Interviewer: Which surface of the target does this minibinder cover?

Designer: The target is gamma-hexachlorocyclohexane dehydrochlorinase from Actinomycetes. The 94-residue binder lies across a helix, the neighboring strands and a positively charged loop, mainly using its own first and third helices and its tail. Every structure and outcome here is computationally predicted, with no binding measurements behind it.

Interviewer: The target sequence is: MTDSTELSRRIDELDSRAAILELGARYCLGIDRRDPSVFLSIWHEEAEYVVGRKNGRFKGLAELASALDFVANSYVSTHHWTTNHIIEFDSPDLARTVSDSFAICVTAEGSPCLVAATYDDECKRRDGQWKLHERVVSRWFISEPMDLALITPPPVRAQGH

The starting binder is: GSEKEKIKALKEYIKAIMRAMKRMMIDLKEEIKEIEESKDDSKSSKKLLKRTQKMLDEMEYYLPELKKLLSSDDIEAIEEAIKGASAVMSKMVV

In silico complex, binder last:
């Protein structure tokens, strides 16, 4: 038996969990469709995207936009999958997450590579919106290019405007 | 008008790339130092060192080229340099 205050708290946590999971999906979508409006929407203005050690990071939305462009200029296509999300709330507005990713990244020469990584995130809710405050990427490997015949991918719907 | 706005936006973009690149170069230098100090002569360690040094060398090439372009109006040269720098930096994101 749950009183209305406790029910509201549980609903808020479930909604927060769903919103945090969607950040991961929008990360993949933003990168794979080369969509800066989707990609940038998931980060707080001061957020950091850590891909190196102590110093190797992109700080803030302007630098984050450059990270997306680096991927787009280097690979003719990417497809990311993210899985195994574990979400821990430190408070109603602060969460830490761990998740994994696989990606197929096709080089300019047309060869697909597999990339595997783990993400360690800090997420914050501000003004009712959950966004990434920090993402730390720990890459397991990038495979050698695969000898695969690529099948024409299904049509990708252009982002509407 | 519109060309001036594009050049201004590209230069702000170059500044963002340069900031990120400088930070990553610090990490690469530290990583190279650690690999060399480890005295690990395995194939894996030698391959990592070679790859890391190549990445640092490429960033050392592009950083001053990007800096020069901050005073340029040549959109094609700017876009070409961004493309080259992006190829180097892409290994840090995916």
């Amino acid at each position: 038996m749950t009183d209305s205050t406790e029910l509201s708290r549980r609903i808020d946590e479930l909604d927060s969990r769903a919103a945090i999971l969607e950040l991961g999906a929008r990360y993949c979508l933003g990168i794979d469709r080369r969509d800066p409006s989707v990609f940038l929407s998931i980060w707080h203005e001061e957020a950091e995207y850590v891909v190196g050690r102590k110093n190797g990071r992109f700080k803030g939305l302007a630098e984050l936009a450059s990270a997306l462009d680096f991927v787009a200029n280097s690979y003719v296509s990417t497809h990311h999958w993210t899985t195994n999300h574990i979400i821990e709330f430190d408070s109603p507005d602060l969460a830490r997450t761990v998740s994994d990713s696989f990606a197929i990244c096709v080089t300019a020469e047309g060869s697909p590579c597999l990339v595997a990584a783990t993400y360690d995130d800090e997420c914050k809710r501000r003004d009712g919106q959950w966004k990434l405050h920090e993402r730390v990427v720990s890459r397991w490997f990038i495979s050698e290019p695969m000898d695969l015949a690529l099948i024409t991918p299904p049509p990708v719907r252009a982002q509407g405007h | 008008g519109s060309e001036k706005e594009k050049i201004k936006a590209l230069k702000e973009y170059i500044k963002a790339i340069m900031r990120a690149m400088k930070r990553m170069m610090i990490d690469l230098k530290e990583e190279i130092k650690e690999i060399e100090e480890s005295k690990d002569d395995s194939k894996s360690s030698k391959k990592l060192l070679k790859r890391t040094q190549k990445m640092l060398d490429e960033m050392e090439y592009y950083l001053p080229e990007l800096k020069k372009l901050l005073s340029s109006d040549d959109i094609e040269a700017i876009e070409e340099a961004i493309k080259g720098a992006s190829a180097v930096m892409s290994k840090m994101v995916v």

What happens with I26V, E30K and E31D together, in the binder's first helix?

Designer: That design is predicted to bind worse than the start. Originally, I26 rests against the target's N55, while E30 and E31 graze its R53. The variant cannot be placed reliably. Shorter side chains and a positive charge near R53 could both hurt, but their effects cannot be separated. The start remains the running best.

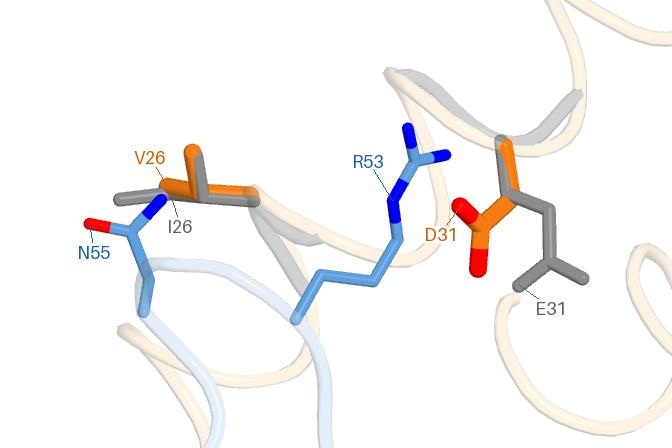
E31D and I26V are overlaid on the earlier pose, with old side chains gray, new ones orange, and target residues R53 and N55 blue. These views use one predicted model apiece and draw its polar contacts as dashes; only those that persist from model to model count as bonds in the text.

Interviewer: What about K91E, in the third helix?

Designer: Predicted binding is about the same, so K91 stays. The lysine only brushes the target's R139, and the glutamate hydrogen-bonds to it through the binder's backbone. No salt bridge appears, which may be why reversing the charge gains nothing.

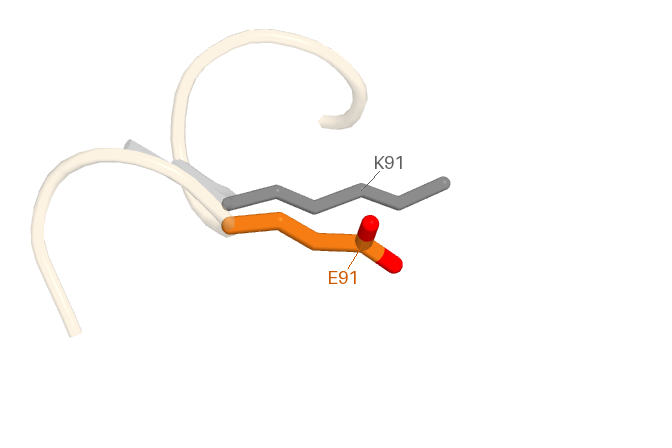
K91E is shown with no target residue near enough to draw.

Interviewer: And A16I, in the first helix?

Designer: This is expected to be a much stronger binder, and it becomes the running best. Isoleucine touches the same target residues as alanine, A62 and E63, but its larger nonpolar side chain probably fills the space against that helix better. Elsewhere, the binder's D27 gains a hydrogen bond to the backbone of target K54, and its V94 meets target C105.

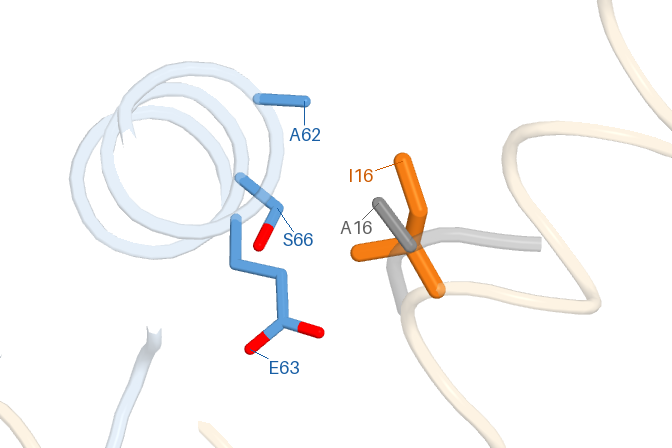
A16I is shown beside target residues A62, E63 and S66.

Interviewer: With I16 in place, how does M89V in the third helix fare?

Designer: The predicted effect is neutral, and methionine is retained. Both side chains lie against the target's F70, suggesting that a smaller hydrophobic group suffices. The binder's Y13 also reaches F70, while its M24 loses touch with target V51 and G56.

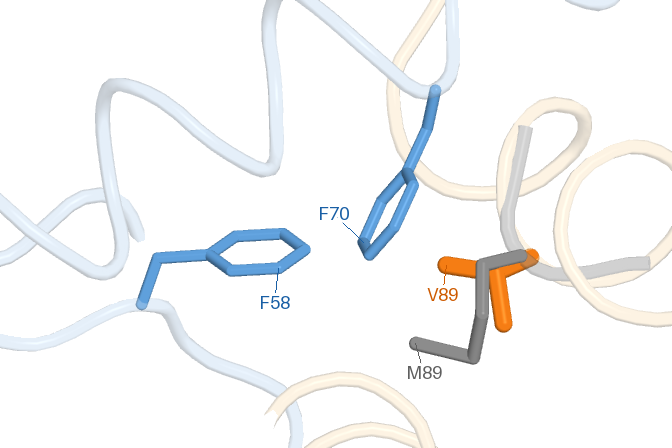
M89V is shown with target residues F58 and F70.

Interviewer: Back in the first helix, what does E31Y do?

Designer: It is computed to be unfavorable. In the running best, E31 lies along the target's R53 and forms a salt bridge with it. Tyrosine keeps the contact but lacks the charge, and a new contact between binder M92 and target V51 apparently does not compensate.

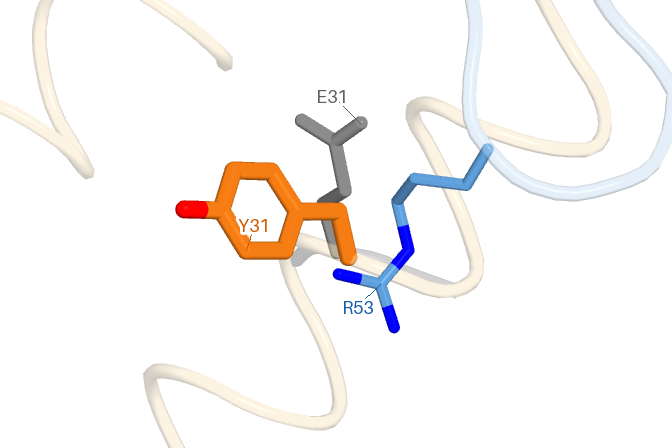
E31Y is shown next to the target's R53.

Interviewer: And E31A, at the same position?

Designer: The design is predicted to bind far worse, and has no dependable bound arrangement. Alanine offers neither glutamate's charge nor tyrosine's reach toward the target's R53, which could explain the larger penalty.

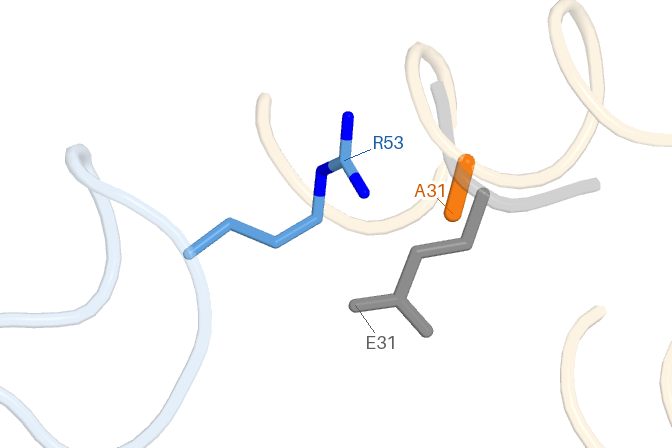
E31A is shown with the target's R53.

Interviewer: What about D27L, one helical turn earlier?

Designer: The predicted effect is strongly negative. D27 hydrogen-bonds to the target's backbone from R53 through G56, and to the N55 side chain. A small carboxylate suits the backbone amides of such a loop. The variant's placement is uncertain, but leucine's side chain cannot make those bonds and presumably offers too little in exchange.

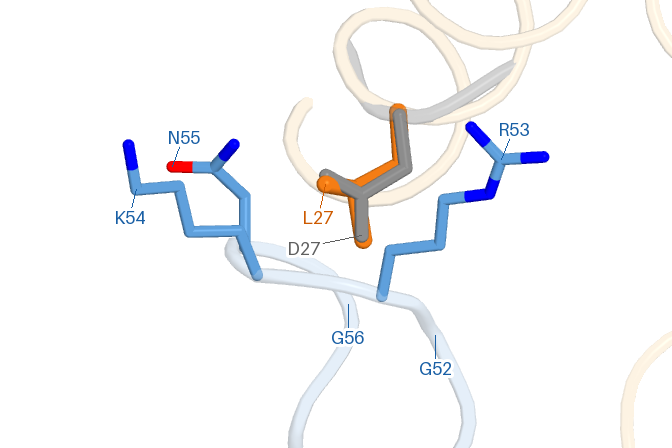
D27L is overlaid on the earlier pose beside target residues G52 through G56.

Interviewer: How does E79Y, in the third helix, turn out?

Designer: It is expected to be a much weaker binder. E79 has no consistent contact with the target, and the variant has no reliable placement, so the contacts do not explain this result.

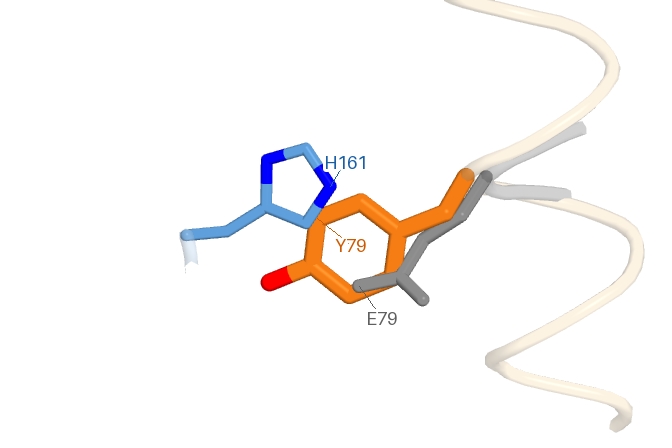
E79Y is overlaid on the earlier pose with the target's H161.

Interviewer: Suppose E34D in the first helix, R51Y in the second and V94S in the tail come together?

Designer: The combination is computed to be highly unfavorable. D34 preserves the salt bridge to target R53. R51 only skims target I142, whereas Y51 hydrogen-bonds to target R139. V94 nestles against the target's Y75 and C105, but serine makes only glancing contacts with C105 and V115. The binder's I16, A20 and R23 also lose some packing. Putting a polar group in a largely hydrophobic site is a plausible cost, though no substitution is isolated here.

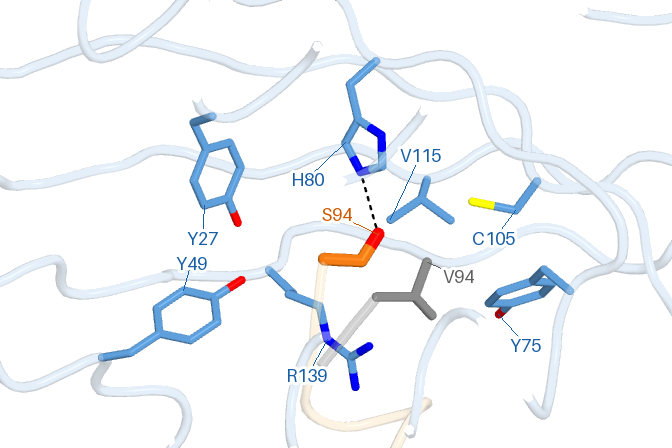
V94S is shown among target residues including Y75, C105 and V115.

Interviewer: What is the result for R23F, in the first helix?

Designer: It is predicted to bind much worse. Despite sitting near the target's positive K59, R23 forms a salt bridge with target E63, hydrogen-bonds to the R57 backbone and leans on N55 and K59. The variant yields no trustworthy complex, perhaps because a phenyl ring can supply neither polar interaction.

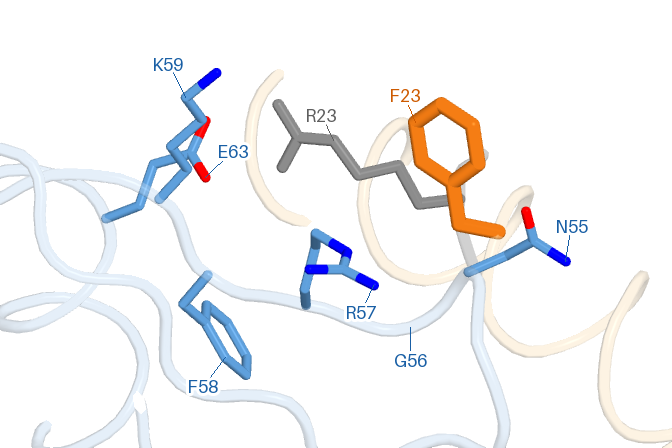
R23F is shown with target residues N55 through K59 and E63.

Interviewer: And E31Q?

Designer: The predicted effect is negative. Glutamine still lies against target R53, but the salt bridge goes, as does the bond from binder D27 to the target's K54 backbone. Since glutamine is close to glutamate in size, charge seems to matter here, consistent with the tyrosine and alanine designs.

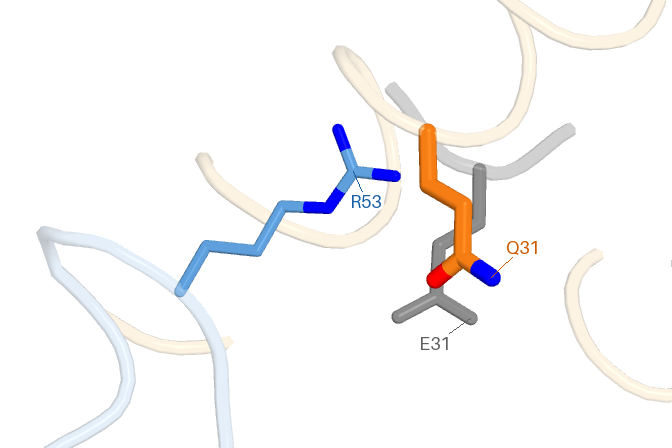
E31Q is shown alongside the target's R53.

Interviewer: In the third helix, what does S90W do?

Designer: That substitution is computed to be very unfavorable, leaving the A16I design as the running best. Serine sits against the target's F70 and hydrogen-bonds to its S74. Tryptophan is probably too bulky for that gap, although the variant's position is too uncertain to show it.

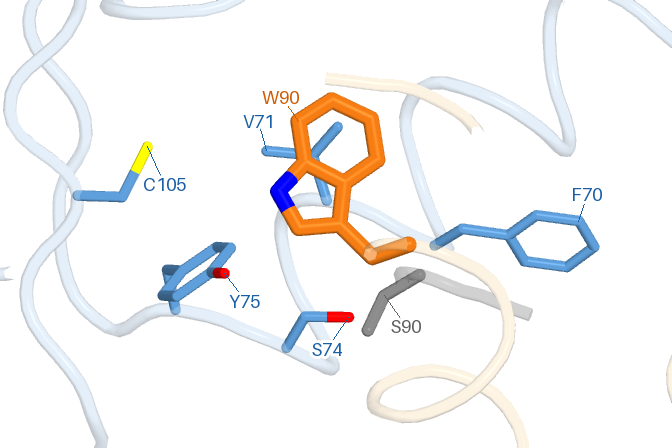
S90W is shown with target residues F70, V71, S74, Y75 and C105.

Interviewer: And S90G?

Designer: This design is predicted to bind far better and becomes the running best. Glycine gives up serine's contact with target F70 and bonds to S74 through its backbone. The backbone of binder K91 now also bonds to S74, while binder A87 meets target N73 and V93 meets F70. Glycine usually costs a helix some stability, but here removing the side chain seems to let the two helices approach more closely.

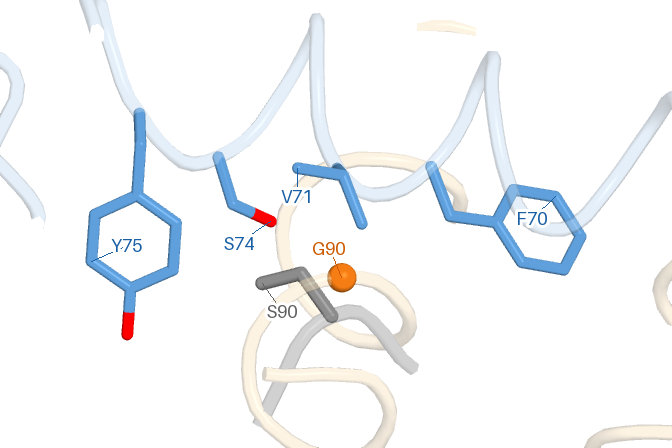
S90G is shown with target residues F70, V71, S74 and Y75.

Interviewer: From there, what about I16P, G90R and K91G?

Designer: The result is expected to be a much weaker binder, so none is kept. Beforehand, I16 touches target E63, and the backbones of G90 and K91 bond to target S74. Afterward, no clear binding mode emerges. Proline could disrupt the first helix, arginine could crowd the target, and glycine at 91 could loosen the third helix, but their shares are unknown.

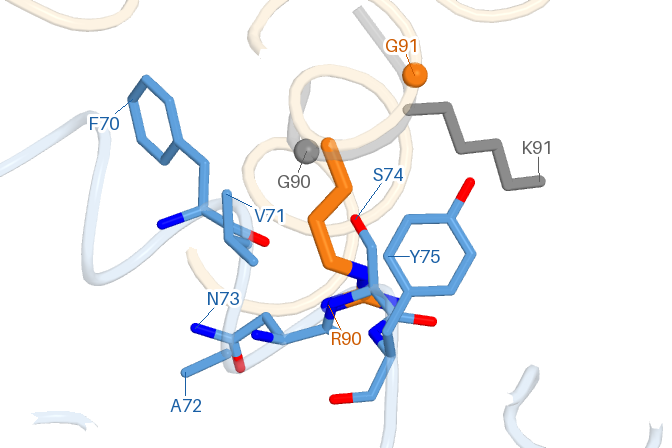
G90R and K91G are overlaid on the earlier pose beside target residues F70 through Y75.

Interviewer: How about Y13K and A20V in the first helix, with K91L in the third?

Designer: The predicted effect is positive, and all three join the running best. K13 gives up tyrosine's contact with target S66 and its hydrogen bond to D69. V20 keeps alanine's contact with target F58 and adds E63, while L91 retains the backbone bond to S74. Nearby, binder M92 gains target V51 and R139, and the V94 backbone bonds to target Y27, though V93 leaves F70 and V94 leaves V71 and Y75. Fuller packing at position 20 or the shifted tail may help, but the credit belongs to the set.

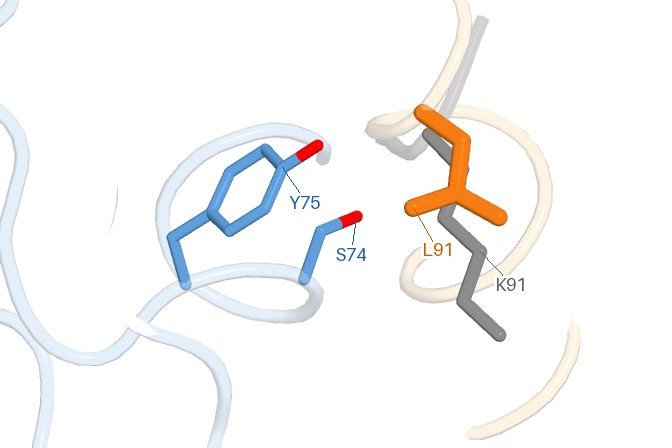
K91L is shown with target residues S74 and Y75.

Interviewer: What does R23Y do in that design?

Designer: It is computed to be strongly unfavorable. Tyrosine still touches target N55 but loses arginine's links to E63, R57 and K59, and the binder's M24 and I26 lose contacts with the target loop. As with phenylalanine, a rigid ring appears to be a poor replacement for a flexible, positively charged hydrogen-bond donor.

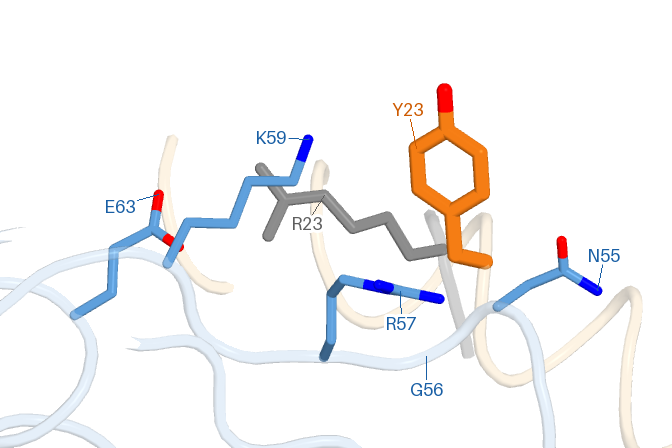
R23Y is shown with target residues N55, G56, R57, K59 and E63.

Interviewer: And D27W?

Designer: Predicted binding is essentially unchanged, so aspartate stays. Tryptophan loses the hydrogen bonds to the target loop and lies against V51, G52, N55 and G56. The binder's M24 and V93 gain contacts, while E31 and M92 lose some. The broad ring may repay the lost bonds through packing in a way leucine cannot, although those two substitutions sit in different backgrounds.

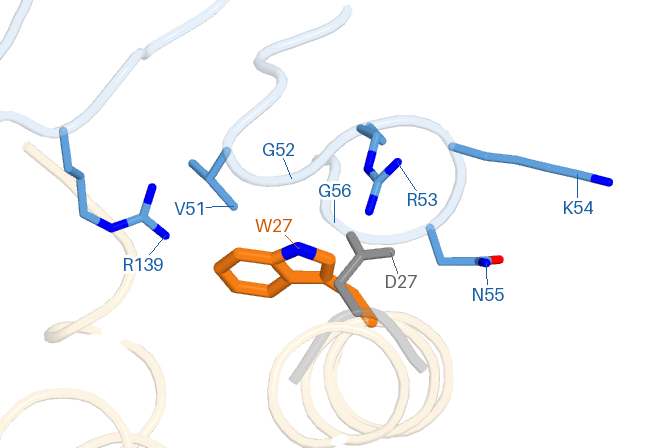
D27W is shown with target residues V51 through G56 and R139.

Interviewer: What about E34Q, further along the first helix?

Designer: The computed effect is neutral, and it is not carried forward. The salt bridge to target R53 gives way to a faint contact. That pairing therefore seems less important than the one from position 31, where the same substitution has a predicted cost.

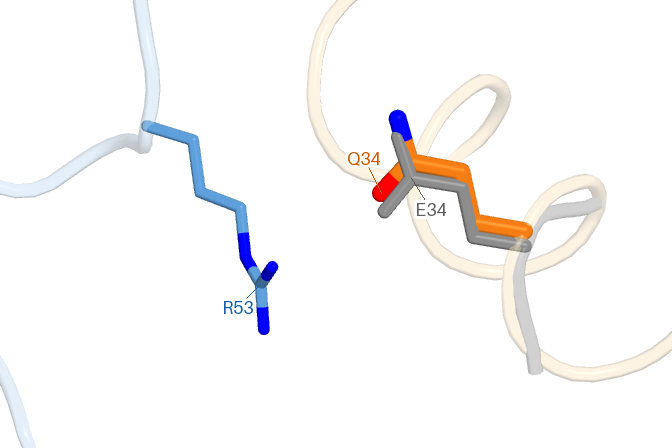
E34Q is shown near the target's R53.

Interviewer: Which design comes out best overall?

Designer: The one carrying Y13K, A16I, A20V, S90G and K91L. It is predicted to bind far better than the start, with a confidently modelled interface. Its sequence is: GSEKEKIKALKEKIKIIMRVMKRMMIDLKEEIKEIEESKDDSKSSKKLLKRTQKMLDEMEYYLPELKKLLSSDDIEAIEEAIKGASAVMGLMVV

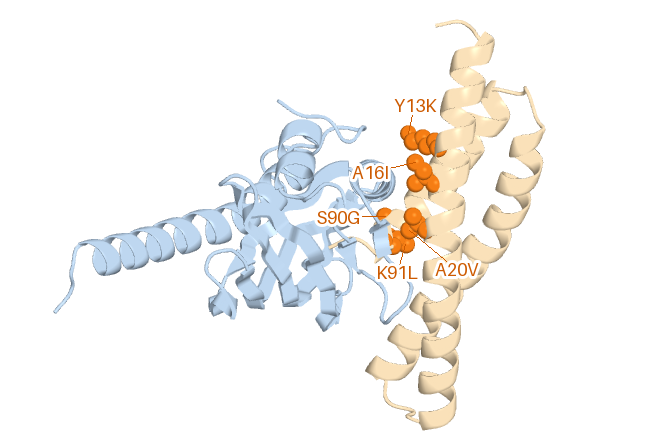
The whole final complex is shown with the target pale blue, the binder pale orange, and side chains that differ from the start as orange spheres.

Interviewer: So what does this target want from a binder?

Designer: Along the binder's first helix, the predictions favor nonpolar packing followed by well-placed charges. Isoleucine at 16 fits against target A62 and E63, and valine at 20, supported only as part of a set, covers F58. Arginine at 23 links target E63 with the R57 backbone. Position 27 engages the target loop through either aspartate's hydrogen bonds or tryptophan's broad face. Glutamate is preferred at 31, beside target R53, while the charge at 34 appears dispensable.

In the third helix, they favor glycine at 90, with backbone bonds to target S74, and accept methionine or valine at 89 against F70. The best model keeps a hydrophobic tail, with V93 against target Y49, F58 and V71, and V94 against V115, A117 and V137.

The predictions disfavor aromatic rings at 23, leucine at 27, uncharged residues at 31, bulk at 90 and, for unclear reasons, tyrosine at 79. Proline at 16 and serine at 94 also look risky, though each appears only alongside other substitutions.